# Side-chain swaps in a nanobody against a Bacillaceae SLAP domain protein

Proline is the signature residue of this site, recurring through a group of loops set beside short stretches of strand. The target is a SLAP domain-containing protein from Bacillaceae, possibly a single domain of it, and the binder is a 114-residue nanobody. All structures and binding outcomes here are computational estimates, and none has been measured.

Target sequence: MQQLQFEASWQKSLSAKDRDLIETIFNETRYSGDFPVVFSSIREAINYKKDLLITVLVHNFSSSPLTFENIRLVYLNGQDVLADYTFTLPALIIPPYTSMPWTLIFPEGSYTAATSPLKGRLEIHD

Starting nanobody: QVQLQESGGGLVQAGGSLRLSCAASGSVSSFKIVGWYRQAPGKQREFVAISGNGEEHYAGSVKGRFTISRDNAKNTVYLQMNSLEPEDTAVYYCNVYVGRKDYWGQGTQVTVSA

Computed backbone of the complex, before any changes:
Amino acid sequence: MQQLQFEASWQKSLSAKDRDLIETIFNETRYSGDFPVVFSSIREAINYKKDLLITVLVHNFSSSPLTFENIRLVYLNGQDVLADYTFTLPALIIPPYTSMPWTLIFPEGSYTAATSPLKGRLEIHD
Amino acid sequence: QVQLQESGGGLVQAGGSLRLSCAASGSVSSFKIVGWYRQAPGKQREFVAISGNGEEHYAGSVKGRFTISRDNAKNTVYLQMNSLEPEDTAVYYCNVYVGRKDYWGQGTQVTVSA
Repeated sequence: MQQLQFEASWQKSLSAKDRDLIETIFNETRYSGDFPVVFSSIREAINYKKDLLITVLVHNFSSSPLTFENIRLVYLNGQDVLADYTFTLPALIIPPYTSMPWTLIFPEGSYTAATSPLKGRLEIHD
Repeated sequence: QVQLQESGGGLVQAGGSLRLSCAASGSVSSFKIVGWYRQAPGKQREFVAISGNGEEHYAGSVKGRFTISRDNAKNTVYLQMNSLEPEDTAVYYCNVYVGRKDYWGQGTQVTVSA
């Protein structure tokens, strides 16, 4: 059975409102069987350093831990690539059959200017 | 190559405690993720606890009762199991996940009687 969990720093800083939103997204997510790793969009923002912040619920539907070491992530709108970057995230370890929220930071220069609403999707492109 | 040997299993009454040990060949500090899994009769193997990069995660059914730890000097991974319930009865497997591959021990039987 899929579980929703939060990394330690998220547990400390997460507002009740954001927790409710994430729980709603989690409860609405259905596993199609097509991919062992799936991302559900939560939020998109640009920070003061002009980094693109993509907040997602990361679903690990597999029987092994999910880690991010030299993992290429592509943020897409249809066929259009909005962001493309290779991530190493040592703090993010997602247990088997577990969903966890995370914010992915695309530095300036790794994305096209954010022109669309939160309609993009993340994909692993190894 | 990673070789793992579990020990510490046995028969215990409900409410009791056990400590499982897993001796690993090679340095434990080189293992990115270590963990414990269990398989009850007629069921699929399930995650119990994992530890990596200073983070620990537990299955909901054992959170608050079980603790994973490492001793790098002894090249050993532990599972402290407290407040054991009959539903915890299973073969417990030590696991190392490195290079996107799982390495498993032979397992140790834990039996919790009512």

Numbering runs sequentially along each chain and follows no antibody scheme. In the starting model, all three CDRs meet the target, and the binder's framework residues Tyr37 and Phe47 rest against target Pro96. Every swap is made in the binder, and each candidate is built from and compared with the current lead, initially the starting nanobody.

## 1. Tyr97 to Leu

Tyr97 in CDR3 lies against target Pro65, and this candidate replaces it with leucine. Per the calculations, the swap appears to compromise binding severely, and it is dropped. No reliable bound arrangement emerges. Aromatic faces pair well with proline rings, so leucine may be a poor substitute despite being hydrophobic.

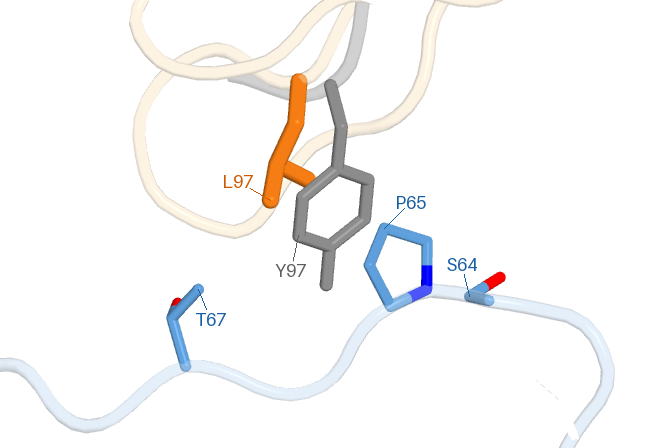
Tyr97 to Leu, with the old side chain in gray, the new one in orange, and target Ser64, Pro65 and Thr67 in blue. Only one of the repeated predictions is pictured each time, with dashes for its possible hydrogen bonds; the text counts only contacts that most of the models share.

## 2. Ile33 to Arg

Ile33 in CDR1 touches target Pro65 and Ile93. With arginine there, the binder is predicted to hold the target far less firmly, so isoleucine stays. The model cannot place this candidate with confidence. A long, charged side chain is probably costly to bury against two nonpolar residues.

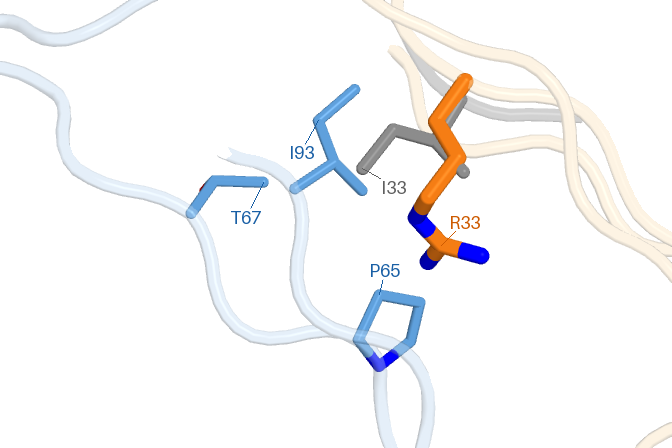
Ile33 to Arg, overlaid on the lead's pose near target Pro65, Thr67 and Ile93.

## 3. Ile33 to Phe

What is modeled here is phenylalanine in place of the same isoleucine, beside target Pro65 and Ile93, and it appears to impair binding greatly. The lead is unchanged, and the candidate's docking is uncertain. Since phenylalanine is also nonpolar, size and shape seem to matter at this position.

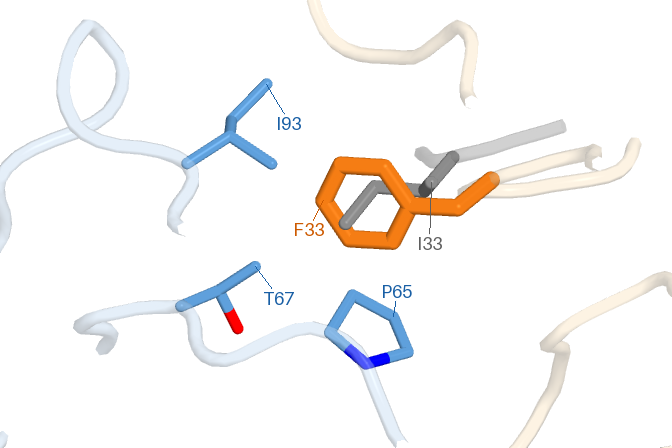
Ile33 to Phe, shown with target Pro65, Thr67 and Ile93.

## 4. Ile50 to Thr

Ile50 in CDR2 presses against target Pro95. Should it become threonine, recognition of the target is expected to deteriorate sharply, and the swap is set aside. No dependable complex is obtained. Threonine keeps the branched shape but is shorter and more polar, so it likely covers the proline less well.

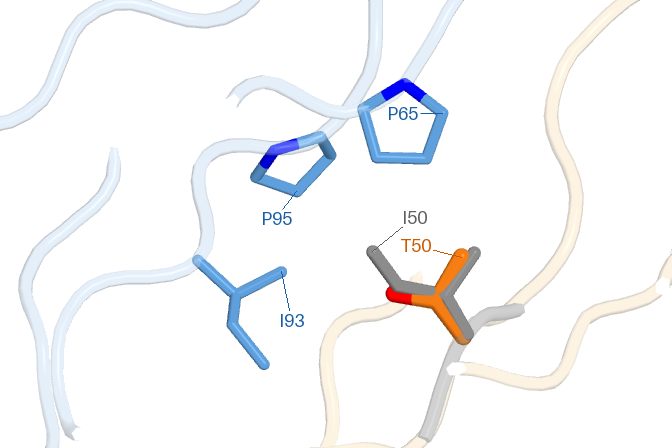
Ile50 to Thr, overlaid on the lead's pose near target Pro65, Ile93 and Pro95.

## 5. Gly52 to Leu

Gly52 in CDR2 only grazes target Ile93. Our calculations indicate that leucine here disfavors complex formation, so glycine remains. The candidate's position on the target is unresolved. There may be little room for a side chain, or the loop may need glycine's backbone freedom.

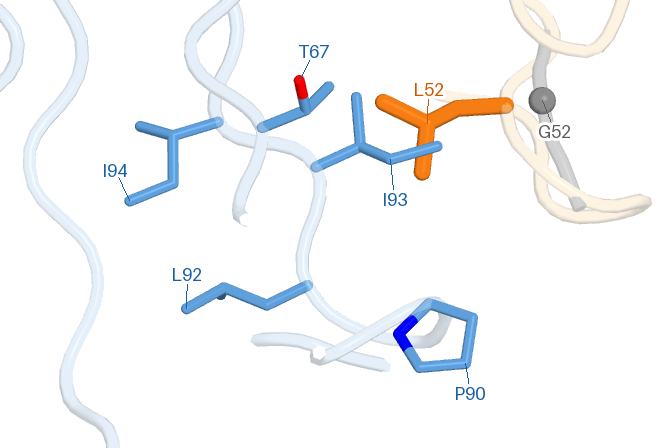
Gly52 to Leu, overlaid on the lead's pose near target Thr67, Pro90, Leu92, Ile93 and Ile94.

## 6. Tyr97 to Arg

Arginine now replaces the CDR3 tyrosine that rests on target Pro65. According to the prediction, the swap appears to compromise binding, and it is not kept. The model settles on no trustworthy arrangement. Arginine has a flat end group, but its charge and flexibility may suit the proline less than an aromatic ring does.

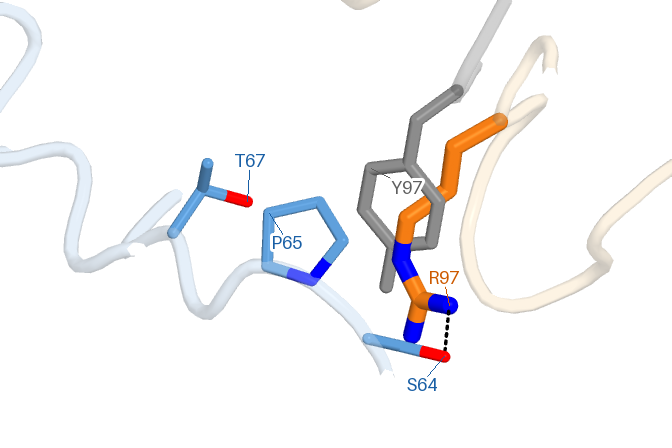
Tyr97 to Arg, shown with target Ser64, Pro65 and Thr67.

## 7. Glu55 to Lys

Glu55 in CDR2 sits close to target Glu7, bringing two negative charges together. With lysine in its place, the binder is predicted to hold the target more firmly, and this candidate becomes the current lead.

Lys55 forms a salt bridge with target Glu7 and leans on target Ala91. The likely explanation is that a single charge reversal both removes a repulsion and adds an attraction.

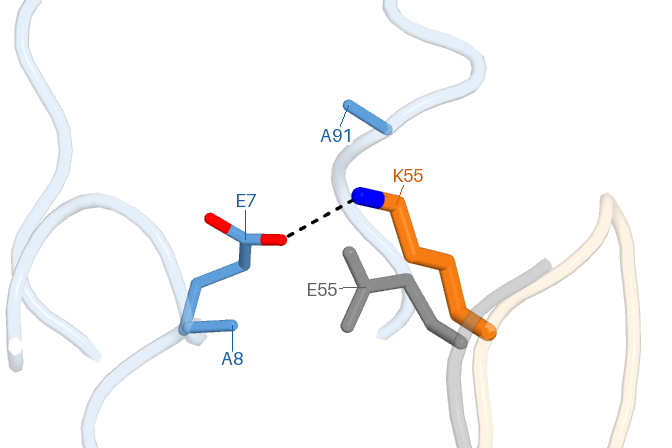
Glu55 to Lys, shown with target Glu7, Ala8 and Ala91.

## 8. Ile50 to Val

The swap modeled in this case puts valine in place of Ile50, the CDR2 partner of target Pro95, and it appears to impair binding severely. Isoleucine is retained, and the candidate's contacts cannot be assigned. Valine is nonpolar and just one carbon smaller, which suggests that lost reach could account for the threonine result too.

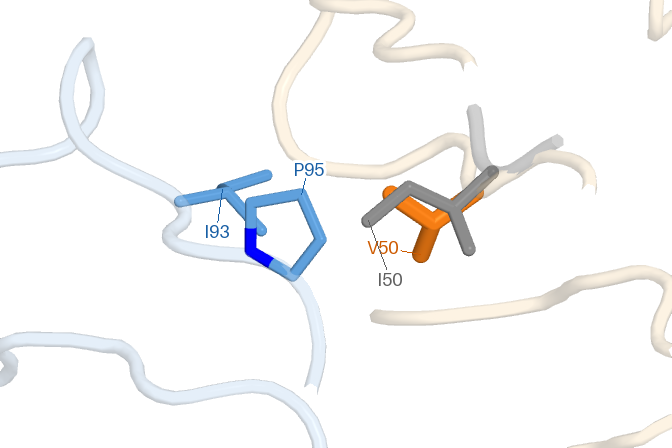
Ile50 to Val, shown with target Ile93 and Pro95.

## 9. Asp102 to Ile

Asp102 in CDR3 makes a hydrogen bond with target Ser64. Should isoleucine replace it, predicted recognition falls steeply, so the lead stands. The bound geometry is uncertain, but an isoleucine side chain cannot accept a hydrogen bond and may leave the serine without a partner.

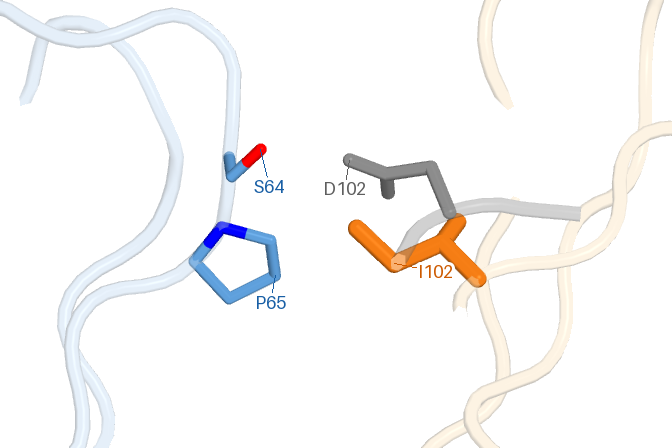
Asp102 to Ile, overlaid on the lead's pose near target Ser64 and Pro65.

## 10. Gly52 to Ile

Gly52, in glancing contact with target Ile93, is swapped for isoleucine. Our calculations indicate that this strongly disfavors complex formation, and the swap is discarded. No clear docking results. As with leucine, bulk is a plausible cause, and branching next to the backbone may strain CDR2 further.

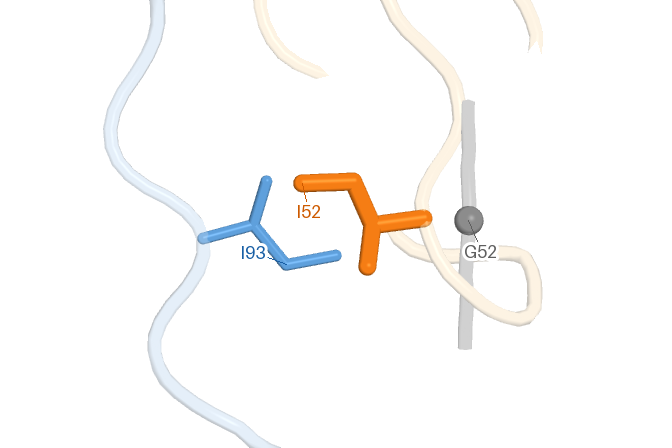
Gly52 to Ile, overlaid on the lead's pose near target Ile93.

## 11. His57 to Tyr

His57 in CDR2 hydrogen-bonds to the backbone of target Ile93 and nestles among target Ile93, Pro95 and Met100. Per the model, a swap to tyrosine appears to boost binding, and it joins Lys55 in the current lead.

Tyr57 gives up the backbone bond but keeps the same nonpolar neighbors. The binder's Lys55 meanwhile trades its packing against target Ala91 for a hydrogen bond to that residue's backbone. The larger ring may fill the hydrophobic patch better, and the adjustment at Lys55 may also contribute.

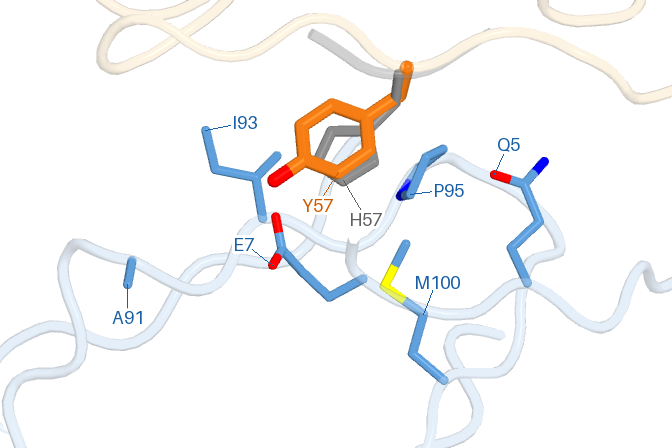
His57 to Tyr, shown with target Gln5, Glu7, Ala91, Ile93, Pro95 and Met100.

## 12. Asp102 to Leu

This candidate puts leucine in place of Asp102, the hydrogen-bond partner of target Ser64. With this swap, the binder is expected to hold the target much less firmly, and aspartate stays. The complex cannot be modeled reliably. Leucine and isoleucine fare alike, pointing to loss of the polar, charged group more than to a particular shape.

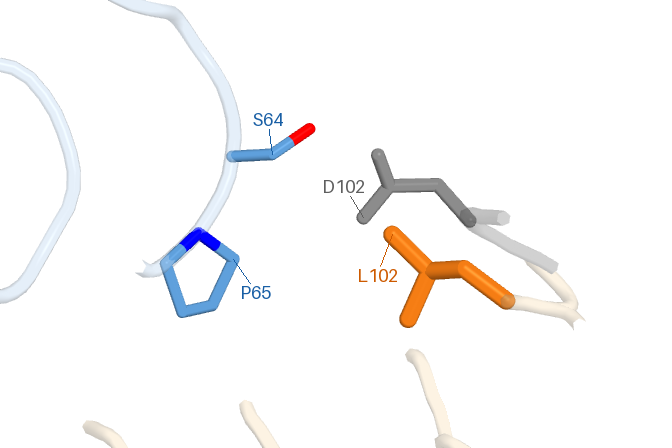
Asp102 to Leu, overlaid on the lead's pose near target Ser64 and Pro65.

## 13. Asn53 to Asp and Ala59 to Ser

Two CDR2 swaps come together, Asn53 to Asp and Ala59 to Ser. Asn53 hydrogen-bonds to the backbone of target Pro90 and touches target Ile93, while Ala59 only brushes target Gln3 and Gln5. Modeled as a pair, the swaps appear to enhance binding, and both pass into the current lead.

Asp53 rests against target Pro90, without the earlier hydrogen bond or the contact with target Ile93. Ser59 remains as loosely engaged as alanine, and the binder's Tyr57 gains contact with target Glu7. These changes do not clearly explain the gain, and neither swap can be credited alone.

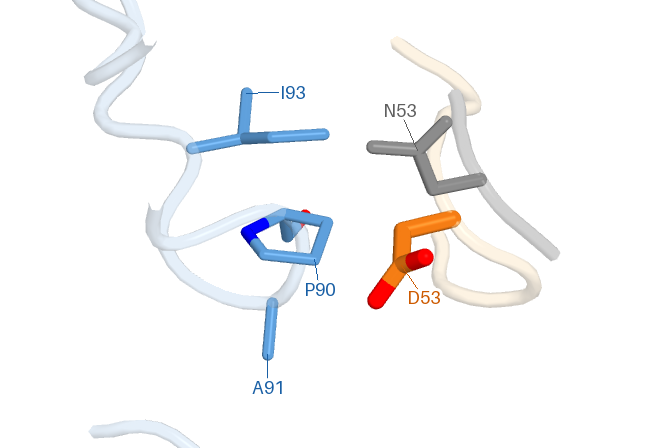
Asn53 to Asp, shown with target Pro90, Ala91 and Ile93.

## 14. Tyr57 to Asn

In the current lead, Tyr57 hydrogen-bonds to target Glu7 and lies against target Glu7, Ile93, Pro95 and Met100. Should it become asparagine, recognition is predicted to deteriorate greatly, so tyrosine is kept.

Asn57 reaches only target Pro95, and the binder's Lys55 loses its bond to the backbone of target Ala91. A small amide apparently cannot span the patch that either histidine or tyrosine covers.

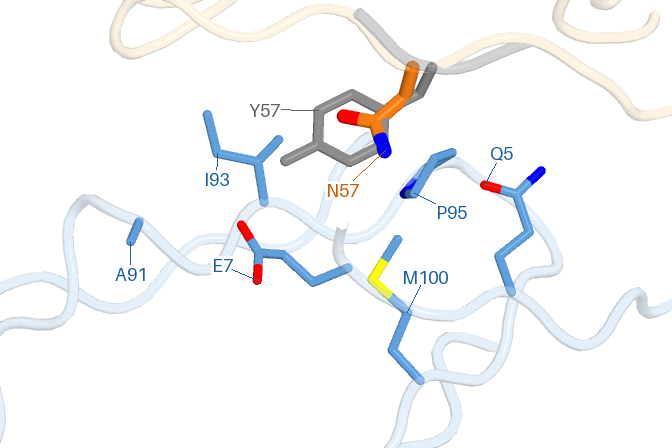
Tyr57 to Asn, shown with target Gln5, Glu7, Ala91, Ile93, Pro95 and Met100.

## 15. Tyr97 to Arg

The arginine swap recurs on the current lead, where Tyr97 contacts both Ser64 and Pro65 of the target. Our calculations indicate that it disfavors complex formation, and it is again left out.

Arg97 still meets target Pro65 but no longer target Ser64. In CDR2, Lys55 loses its bond to target Ala91, and Tyr57 parts from target Glu7. The ring at position 97 may therefore help seat the whole nanobody.

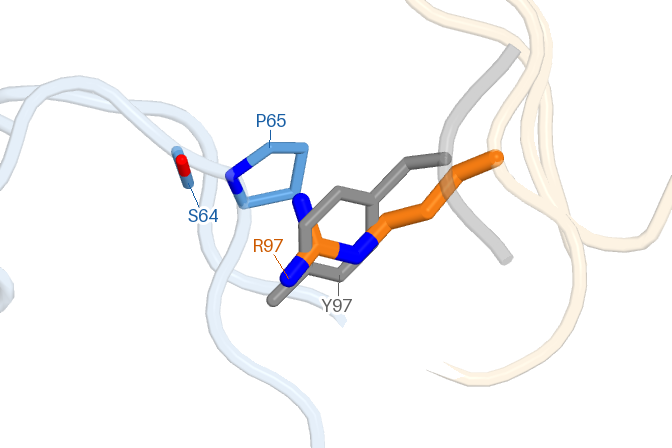
Tyr97 to Arg, shown with target Ser64 and Pro65.

## 16. Lys32 to Leu and Gly52 to Lys

This candidate combines Lys32 to Leu in CDR1 with Gly52 to Lys in CDR2. Lys32, initially salt-bridged to target Glu69, has no consistent partner in the current lead, and Gly52 just skims target Ile93. Per the calculations, the pair appears to compromise binding severely, and neither swap is adopted.

The candidate has no well-defined placement. Crowding at position 52 would fit the earlier swaps there, but an effect of Leu32 cannot be excluded.

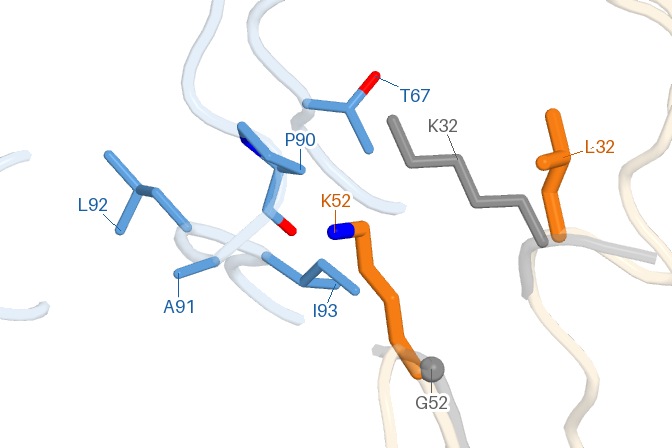
Gly52 to Lys and Lys32 to Leu, overlaid on the lead's pose near target Thr67, Pro90, Ala91, Leu92 and Ile93.

## 17. Ser59 to Thr

Ser59 in CDR2 makes only marginal contact with target Gln3 and Gln5. With threonine there, the binder is predicted to hold the target more firmly, and the candidate becomes the current lead.

Thr59 forms a hydrogen bond with target Gln3. Serine also carries a hydroxyl, so threonine's extra methyl group may help by holding that group toward the glutamine.

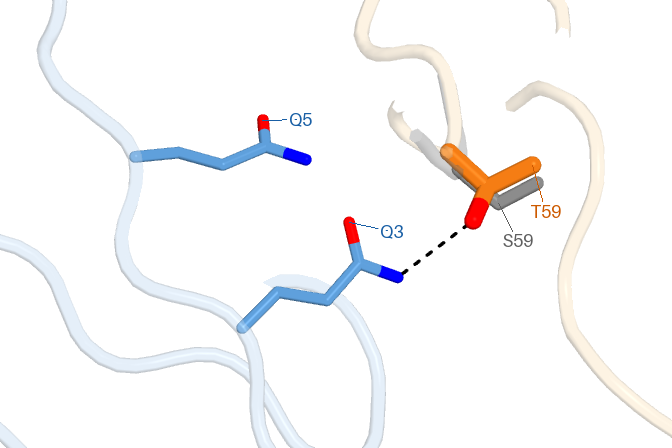
Ser59 to Thr, shown with target Gln3 and Gln5.

## The final design

Candidate 17 is the best design overall, with a confidently modeled interface and far better predicted binding than the starting nanobody. Its differences from the start all lie in CDR2: Asn53 to Asp, Glu55 to Lys, His57 to Tyr and Ala59 to Thr, the last by way of serine.

Final nanobody: QVQLQESGGGLVQAGGSLRLSCAASGSVSSFKIVGWYRQAPGKQREFVAISGDGKEYYTGSVKGRFTISRDNAKNTVYLQMNSLEPEDTAVYYCNVYVGRKDYWGQGTQVTVSA

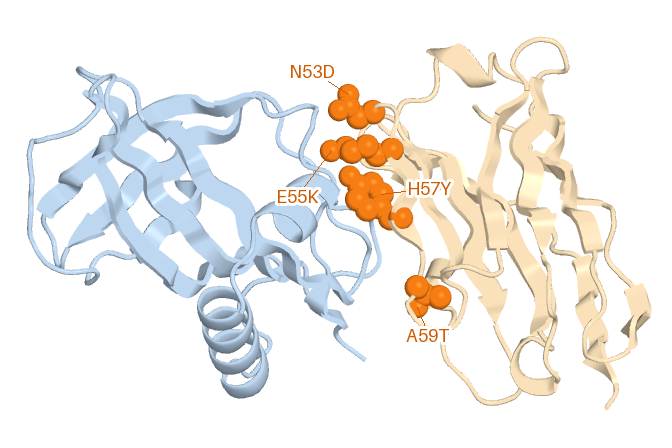
The whole final complex, with the target in pale blue, the binder in pale orange and the side chains that differ from the start as orange spheres.

## What this target wants from a binder

The predictions favor closely fitted rings and nonpolar side chains over the target's prolines. The binder's Tyr97 and Ile33 cover target Pro65, and its Ile50 reaches target Pro95. Framework Phe47 and Tyr37 extend that cover to target Pro96, although neither is varied here. At binder position 57, the preferred residue is tyrosine, which spans target Ile93, Pro95 and Met100 and hydrogen-bonds to target Glu7.

Around this core, the models favor matched polar partners: lysine at 55 for target Glu7, threonine at 59 for target Gln3, and aspartate at 102 for target Ser64. The binder's Tyr58 and Gly60 add backbone hydrogen bonds to target Gln5 and Gln3. Aspartate at 53 is supported only as part of a pair of swaps.

Within the binder, the predictions argue against a negative charge at 55, a bulky replacement for Gly52, a nonpolar residue at 102, anything shorter than isoleucine at 50 or larger at 33, and loss of the aromatic ring at 57 or 97.